Q: The target is a ubiquitin-like domain-containing protein from Gnathostomata, with this sequence: MGRTYQVSVIGMQGEKKTIDVANSEEEFNNMTVEKFKKKLAEKLPQEASDLSALRLLYTSKQLNDTDKFSDHGIKDKAIICIIIRLPGGR

The starting nanobody, numbered sequentially along its chain, is: EVQLQASGGGLVQAGGSLRLSCAASRSLSDIVFAGWYRQAPGKQRELVASIIVDDSTYYPDSVKGRFAISRDNAENTVYLQMNSLKPEDTAVYYCNTQLYSDGDFWGQGTQVTVSS

Here is the predicted structure of the unmutated complex.
Amino acid sequence: MGRTYQVSVIGMQGEKKTIDVANSEEEFNNMTVEKFKKKLAEKLPQEASDLSALRLLYTSKQLNDTDKFSDHGIKDKAIICIIIRLPGGR
Amino acid sequence: EVQLQASGGGLVQAGGSLRLSCAASRSLSDIVFAGWYRQAPGKQRELVASIIVDDSTYYPDSVKGRFAISRDNAENTVYLQMNSLKPEDTAVYYCNTQLYSDGDFWGQGTQVTVSS
């Protein structure tokens, strides 16, 4: 029986939020960046209202929408940086 | 465990400059986020600069164009260059780092006082 697998996201203002990703290791490893961004839009609607402006970084590499968490070695409780490139985000 | 030492504060006339340093006891290559915060008496602590793992930076409008954050991984140090200082910049300044190892570390404050 699975358990909740989570990651944390941290933005440029230093705020860290924990996001539930999956209830099994298989689902977690196969989580795509695209699906994860949709989960972020549900939890952070003001910051993620434009998914095309949303960029995710793990270990200094930008994640592509079609990548899986396992493609980058992302594990339970990993920390992912989030950048929102809006006109006021200088 | 990471120890952060903030230094470089002091008394400066309005229009002057100061450079704050935040020296870490170990490598900063594992950082997710580094930030400088300030707190004046009776005010809430506020972020004035941050830098993340890809060296992207953030500044609130109150300091944008006057403050610049940077880091030097060879010296394990984060810097805050403060230019065109104003009396309203008077505060205790704190540095913070957050690491991929889920560590959240704060330095002791350094006082910055800007006289008119």
């Amino acid at each position: 029986m699975g358990r909740t697998y989570q990651v944390s996201v941290i933005g440029m203002q230093g705020e860290k939020k924990t996001i539930d990703v999956a209830n099994s290791e298989e689902e977690f490893n196969n989580m795509t960046v695209e699906k994860f961004k949709k989960k972020l839009a549900e939890k952070l609607p003001q910051e993620a209202s434009d998914l095309s402006a949303l960029r995710l970084l793990y270990t200094s590499k930008q994640l592509n929408d079609t990548d899986k968490f396992s493609d980058h070695g992302i594990k339970d409780k990993a920390i992912i940086c989030i950048i929102i490139r809006l006109p006021g985000g200088r | 465990e990471v120890q952060l030492q903030a230094s470089g504060g002091g008394l400066v006339q309005a229009g002057g400059s100061l450079r704050l340093s935040c020296a870490a006891s170990r490598s900063l290559s594992d950082i997710v986020f580094a930030g400088w915060y300030r707190q004046a008496p009776g005010k809430q602590r506020e972020l004035v600069a941050s830098i993340i793992v890809d060296d992207s930076t953030y500044y609130p409008d109150s300091v944008k164009g006057r403050f610049a954050i940077s880091r030097d991984n060879a010296e394990n140090t984060v810097y805050l260059q403060m230019n065109s200082l104003k009396p309203e910049d008077t505060a205790v300044y704190y540095c913070n780092t957050q690491l991929y190892s889920d560590g959240d570390f704060w330095g002791q404050g350094t006082q910055v006082t800007v006289s008119s």

A: All the structures here are modeled, so every effect on binding is a prediction rather than a measurement.

Q: What does Tyr100→Phe do in the nanobody's CDR3?

A: The predicted effect is neutral, so the starting design remains the baseline. Phenylalanine still rests against the target's Thr59 and Ile79 but loses the hydrogen bond to the Thr59 backbone. The ring appears to matter more than its hydroxyl.

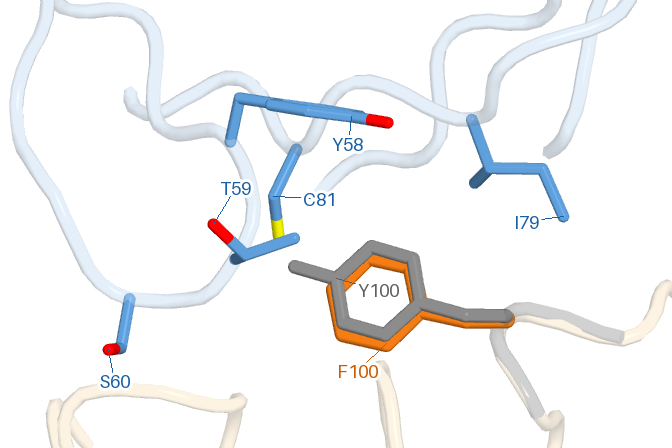
Tyr100→Phe near the target's Thr59 and Ile79, with the old side chain gray, the new one orange and target residues blue. The close-ups each come from a single predicted structure, whose polar contacts are dashed; some don't hold up in repeat predictions, and the text doesn't count them.

Q: What about Ile52→Leu + Thr57→Ile in CDR2?

A: The pair is predicted to impair binding and is dropped. Leu52 meets the target's Met12 and Ile83 just as isoleucine does, and binder position 57 only grazes Met12 either way. The contacts don't explain the loss.

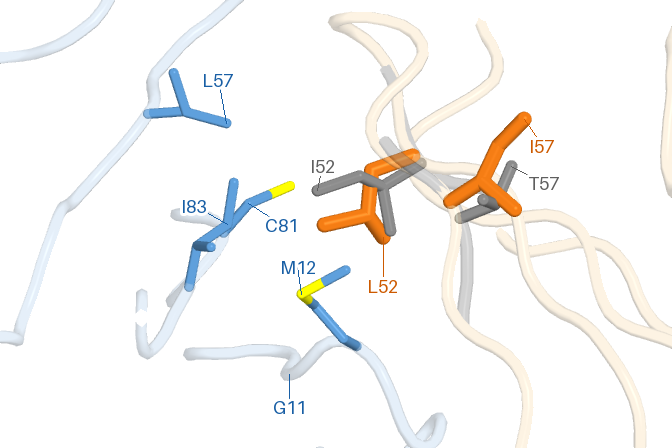
Ile52→Leu + Thr57→Ile with the target's Met12, Cys81 and Ile83.

Q: And Tyr58→Leu, also in CDR2?

A: Expected affinity is about the same, and the baseline stands. Tyrosine lies against the target's Met12 and Gln13, while leucine keeps only Met12. A hydrophobic contact with the methionine may be enough here.

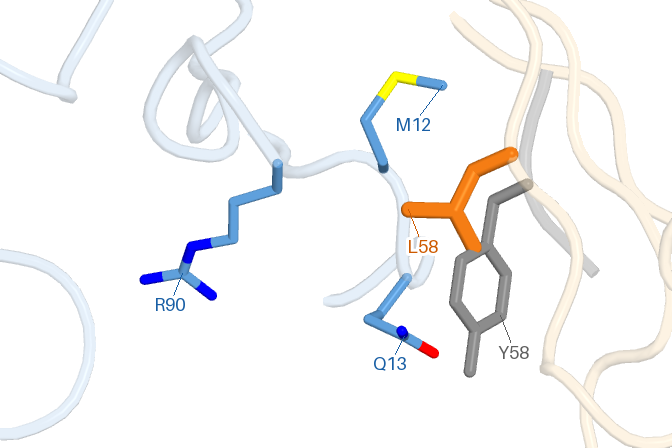
Tyr58→Leu beside the target's Met12 and Gln13.

Q: How does Tyr58→Glu + Asp102→Glu fare?

A: The predicted effect is strongly negative, and neither mutation is kept. In the baseline, the binder's Tyr58 covers the target's Met12, and Asp102 in CDR3 forms a salt bridge with the target's Lys16. The variant has no reliable pose. A charge against methionine is a plausible cause, but the longer acid at 102 could contribute.

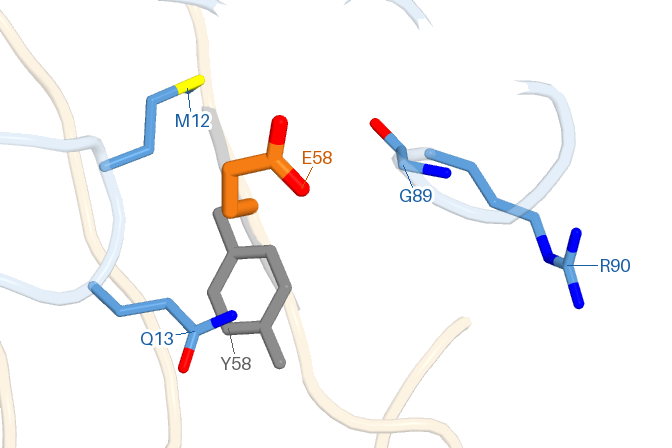
Tyr58→Glu near the target's Met12 and Gln13, with the variant laid onto the earlier design's pose.

Q: What happens with Gln98→Gly in CDR3?

A: It is expected to reduce affinity sharply and is discarded. Glutamine sits against Ile10 on a target strand, and with glycine the complex cannot be modeled confidently. Removing the side chain probably leaves a gap and may loosen the loop.

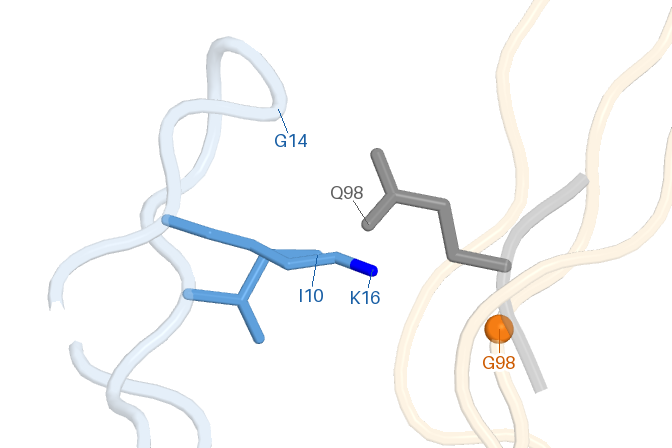
Gln98→Gly with the target's Ile10, Gly14 and Lys16.

Q: What comes of Ser50→Arg + Tyr58→Trp + Tyr59→Asp in CDR2?

A: Together they are predicted to impair binding severely, so the baseline holds. Ser50 normally hydrogen-bonds to the backbone of the target's Met12, the binder's Tyr58 touches Met12 and Gln13, and its Tyr59 has no stable contact. No dependable pose emerges. Two larger side chains may crowd the Met12 loop, though no single mutation can be blamed.

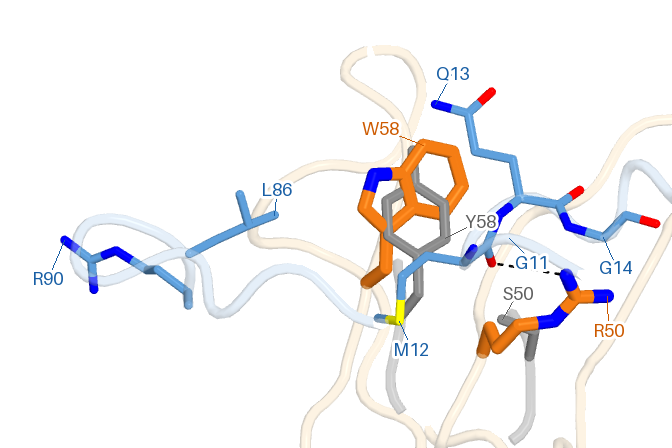
Ser50→Arg + Tyr58→Trp around the target's Met12, Gln13 and Gly14.

Q: And Ser50→Thr on its own?

A: The predicted effect is negative, and serine stays. Threonine preserves the hydrogen bond and adds packing against the target's Met12. Elsewhere, the binder's Ile52 gains the target's Cys81, while its Ser56 loses Met12. The extra methyl may nudge a snug arrangement out of place.

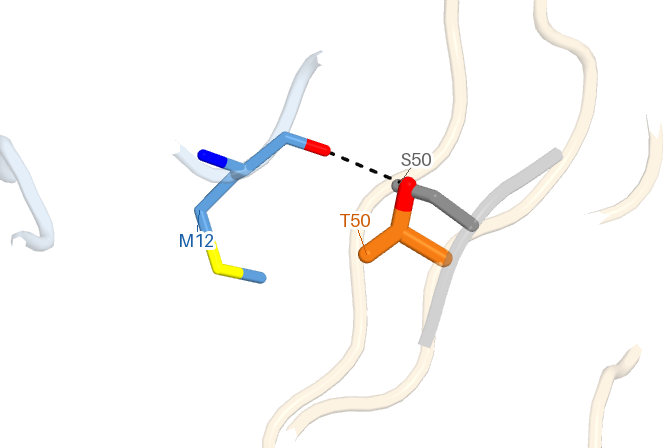
Ser50→Thr next to the target's Met12.

Q: What does Phe33→Thr do in CDR1?

A: This mutation is expected to reduce affinity and is set aside. The ring spans the target's Ile10, Met12, Gln13 and Gly14, whereas the threonine variant's pose is uncertain. A small polar side chain probably cannot cover that stretch.

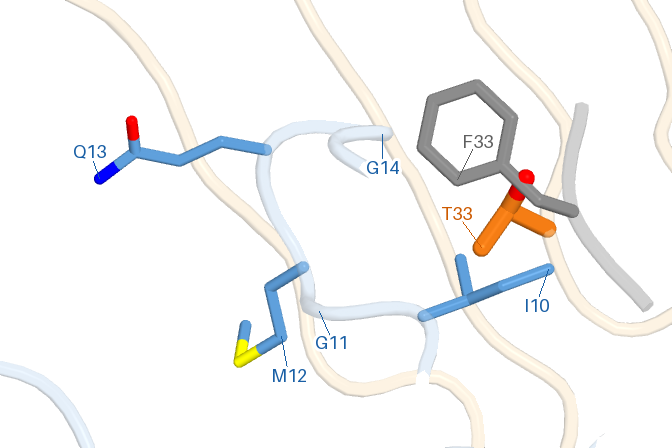
Phe33→Thr against the target's Ile10, Met12, Gln13 and Gly14.

Q: How about Asp102→Gly?

A: It is predicted to improve binding and becomes the baseline. The salt bridge to the target's Lys16 disappears, and glycine only brushes Lys77, Ala78 and Ile79. However, the binder's Gln98 now hydrogen-bonds to Lys16, and Tyr100 forms a backbone-to-backbone hydrogen bond with Ile79. Its Ile52 also gains the target's Cys81, while Phe33 loses Gln13. Glycine may let CDR3 settle against the Ile79 strand, outweighing the lost charge pair.

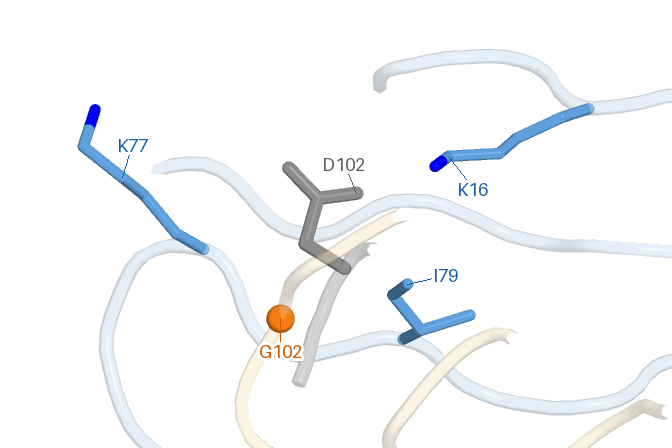
Asp102→Gly with the target's Lys16, Lys77 and Ile79.

Q: What is the effect of Val32→Asp + Ser56→Tyr?

A: Predicted binding is greatly impaired, and the pair is rejected. Val32 in CDR1 lies on the target's Ile79 and Cys81, and Ser56 in CDR2 touches Met12. The variant lacks a trustworthy pose. Burying a carboxylate on that nonpolar patch would be costly, but the tyrosine's share is unknown.

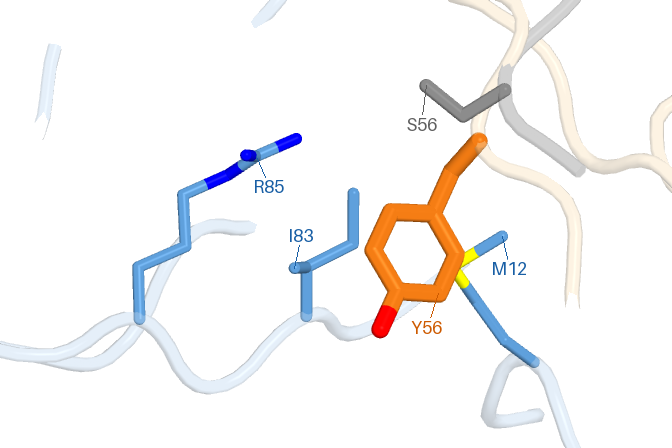
Ser56→Tyr near the target's Met12, Ile83 and Arg85, with the variant laid onto the earlier design's pose.

Q: And Phe33→Lys + Ser56→Leu + Tyr100→Val?

A: A large drop in affinity is expected, so none carries forward. Phe33 covers the target's Ile10, Met12 and Gly14, Ser56 meets Met12, and Tyr100 leans on the target's Tyr58 and Thr59. With all three replaced, the binder cannot be placed confidently. Losing both rings likely hurts, although the mutations cannot be separated.

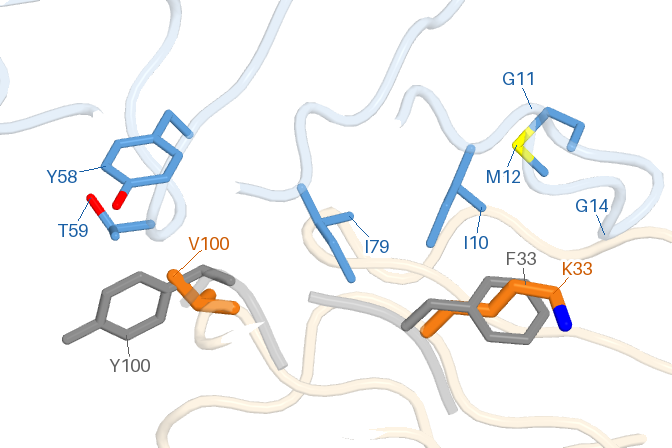
Tyr100→Val + Phe33→Lys among the target's Ile10, Met12, Tyr58, Thr59 and Ile79.

Q: What does Val32→Ala + Leu99→Phe bring?

A: The predicted effect is positive, and both join the baseline. Alanine barely reaches the target's Ile79 and Cys81, which valine packs against, and binder position 99 in CDR3 only skims Ile79 before and after. The contacts account for neither the gain nor which mutation supplies it.

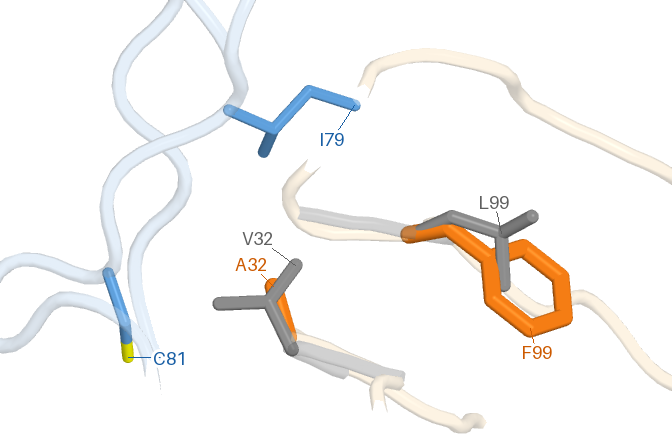
Val32→Ala + Leu99→Phe near the target's Ile79 and Cys81.

Q: What about Thr57→Ile alone?

A: Predicted binding is essentially unchanged, so it is not adopted. Both side chains make only glancing contact with the target's Met12, which may be why their polarity matters little.

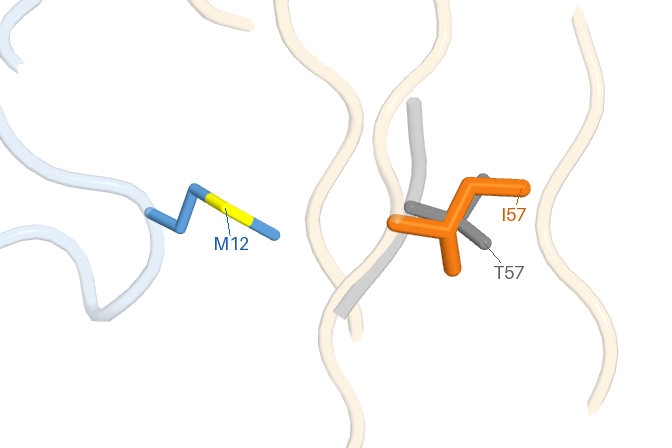
Thr57→Ile beside the target's Met12.

Q: And Ile52→Leu alone?

A: It is predicted to impair binding, leaving the baseline as it is. Isoleucine reaches the target's Met12, Cys81 and Ile83, but leucine retains only Met12, and the binder's Ser56 loses that methionine. Leucine's different branching seems to fit poorly in this version of CDR2.

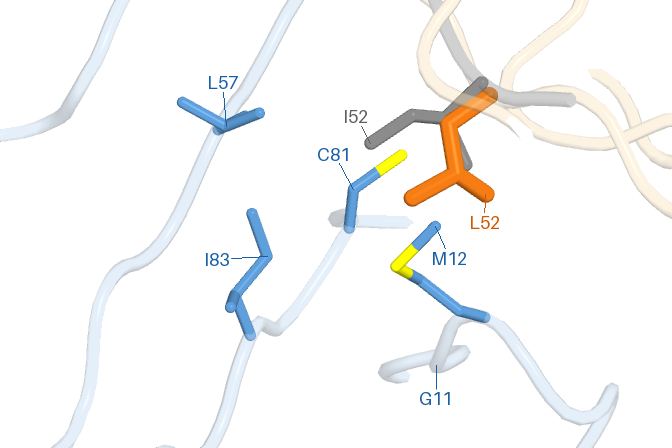
Ile52→Leu with the target's Met12, Cys81 and Ile83.

Q: How does Ile52→Leu + Val53→Gly + Thr57→Ile turn out?

A: The combination is expected to enhance affinity and becomes the baseline. Leu52 now keeps the target's Met12, Cys81 and Ile83, while Ile57 stays peripheral. Binder position 53 trades packing on the target's Leu57 and Ser60 for a backbone hydrogen bond to Ser60. Tyr100 gains contact with the target's Cys81 and a backbone hydrogen bond to its Tyr58. Glycine may let CDR2 accommodate leucine, though no round tests it alone.

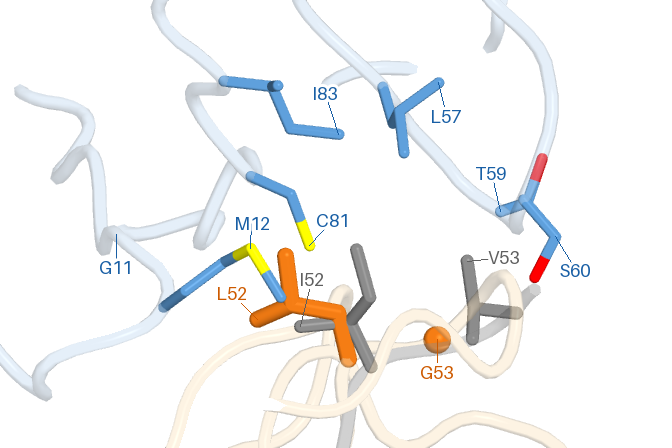
Ile52→Leu + Val53→Gly with the target's Met12, Leu57, Ser60, Cys81 and Ile83.

Q: What follows from Leu52→Tyr + Phe99→Ile + Gly102→Asp?

A: The predicted effect is very negative, and all three are dropped. Tyr52 hydrogen-bonds to the backbone of the target's Gly11 and keeps Cys81, but gives up Met12 and Ile83. The binder's Ser50 and Ser56 also lose Met12. Ile99 still only skims the target's Ile79. Asp102 touches Ile79 and restores the Lys16 salt bridge, while Gln98 loses its bond to that lysine. Tyrosine may be too bulky here, and returning to aspartate may cost something too.

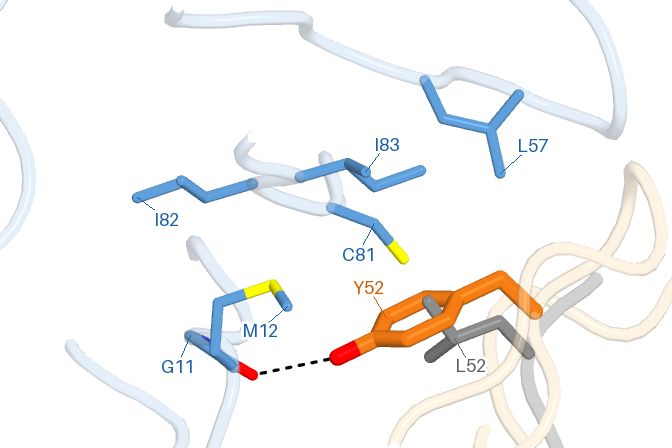
Leu52→Tyr among the target's Gly11, Met12, Cys81 and Ile83.

Q: What does Ser56→Phe do?

A: It is predicted to improve binding and enters the baseline. Serine touches only the target's Met12, whereas the ring also reaches Leu57 and Ile83, probably burying more hydrophobic surface. The binder's Leu52 gains the target's Ile10 and Gly11. Its Asp54 leaves the target's Leu57 and hydrogen-bonds to Ser60, as Gly53 loses that bond.

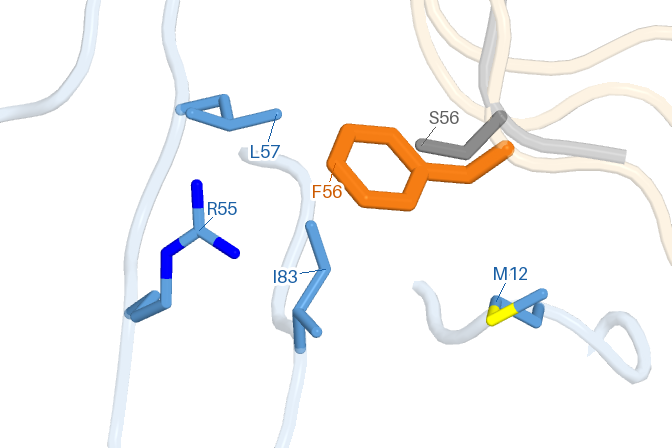
Ser56→Phe against the target's Met12, Leu57 and Ile83.

Q: And Leu52→Ile + Ile57→Thr?

A: Restoring these starting residues is expected to reduce affinity greatly, so the baseline stays. Ile52 keeps the target's Gly11, Met12 and Cys81 but misses Ile10, and Thr57 only grazes Met12 and Arg90. The hydrogen bonds from Asp54 to the target's Ser60 and from Tyr100 to the target's Tyr58 vanish. Since the swap at 57 is neutral in an earlier round, position 52 is the likelier cause: its best shape seems to depend on its neighbors.

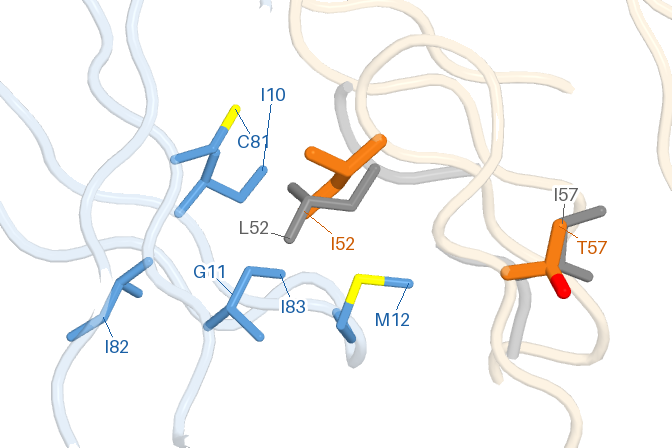
Leu52→Ile + Ile57→Thr with the target's Ile10, Gly11, Met12 and Cys81.

Q: Which design is best overall?

A: The one carrying Val32→Ala + Ile52→Leu + Val53→Gly + Ser56→Phe + Thr57→Ile + Leu99→Phe + Asp102→Gly. It is predicted to bind far better than the start, with a confidently modeled interface.

Its sequence is: EVQLQASGGGLVQAGGSLRLSCAASRSLSDIAFAGWYRQAPGKQRELVASILGDDFIYYPDSVKGRFAISRDNAENTVYLQMNSLKPEDTAVYYCNTQFYSGGDFWGQGTQVTVSS

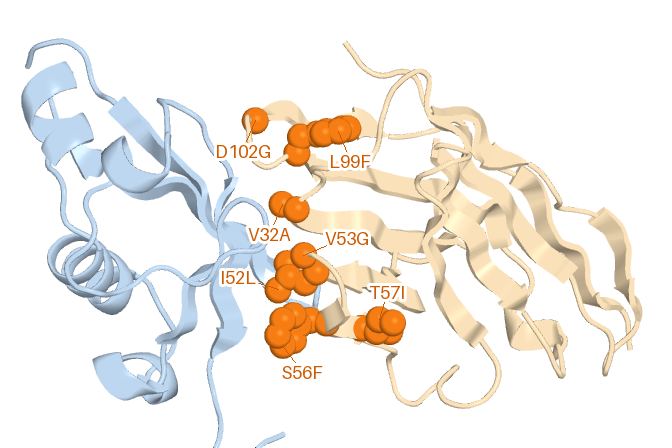
The whole final complex, with the target pale blue, the binder pale orange and side chains that differ from the start as orange spheres.

Q: What does this target want from a binder?

A: The predictions favor hydrophobic cover for the target's Ile10, Met12, Leu57, Cys81 and Ile83. On the binder, that means aromatic rings at 33 and 56, tyrosine or leucine at 58, and a branched aliphatic residue at 52: leucine when paired with Gly53, otherwise isoleucine. A small serine at 50 suits the target's Met12 backbone, and Asp54 bonds to its Ser60.

In CDR3, they favor Gln98 against the target's Ile10 and Lys16, a ring at 100 by Thr59, and glycine at 102. Lys16 still finds a salt bridge in the final model, through the binder's Asp104.

The predictions argue against stripping down Phe33 or Gln98 and against enlarging Ser50. Less certainly, since these mutations come in combinations, they disfavor tyrosine at 52 and charges at 32, 33 or 58, which face largely nonpolar target surface.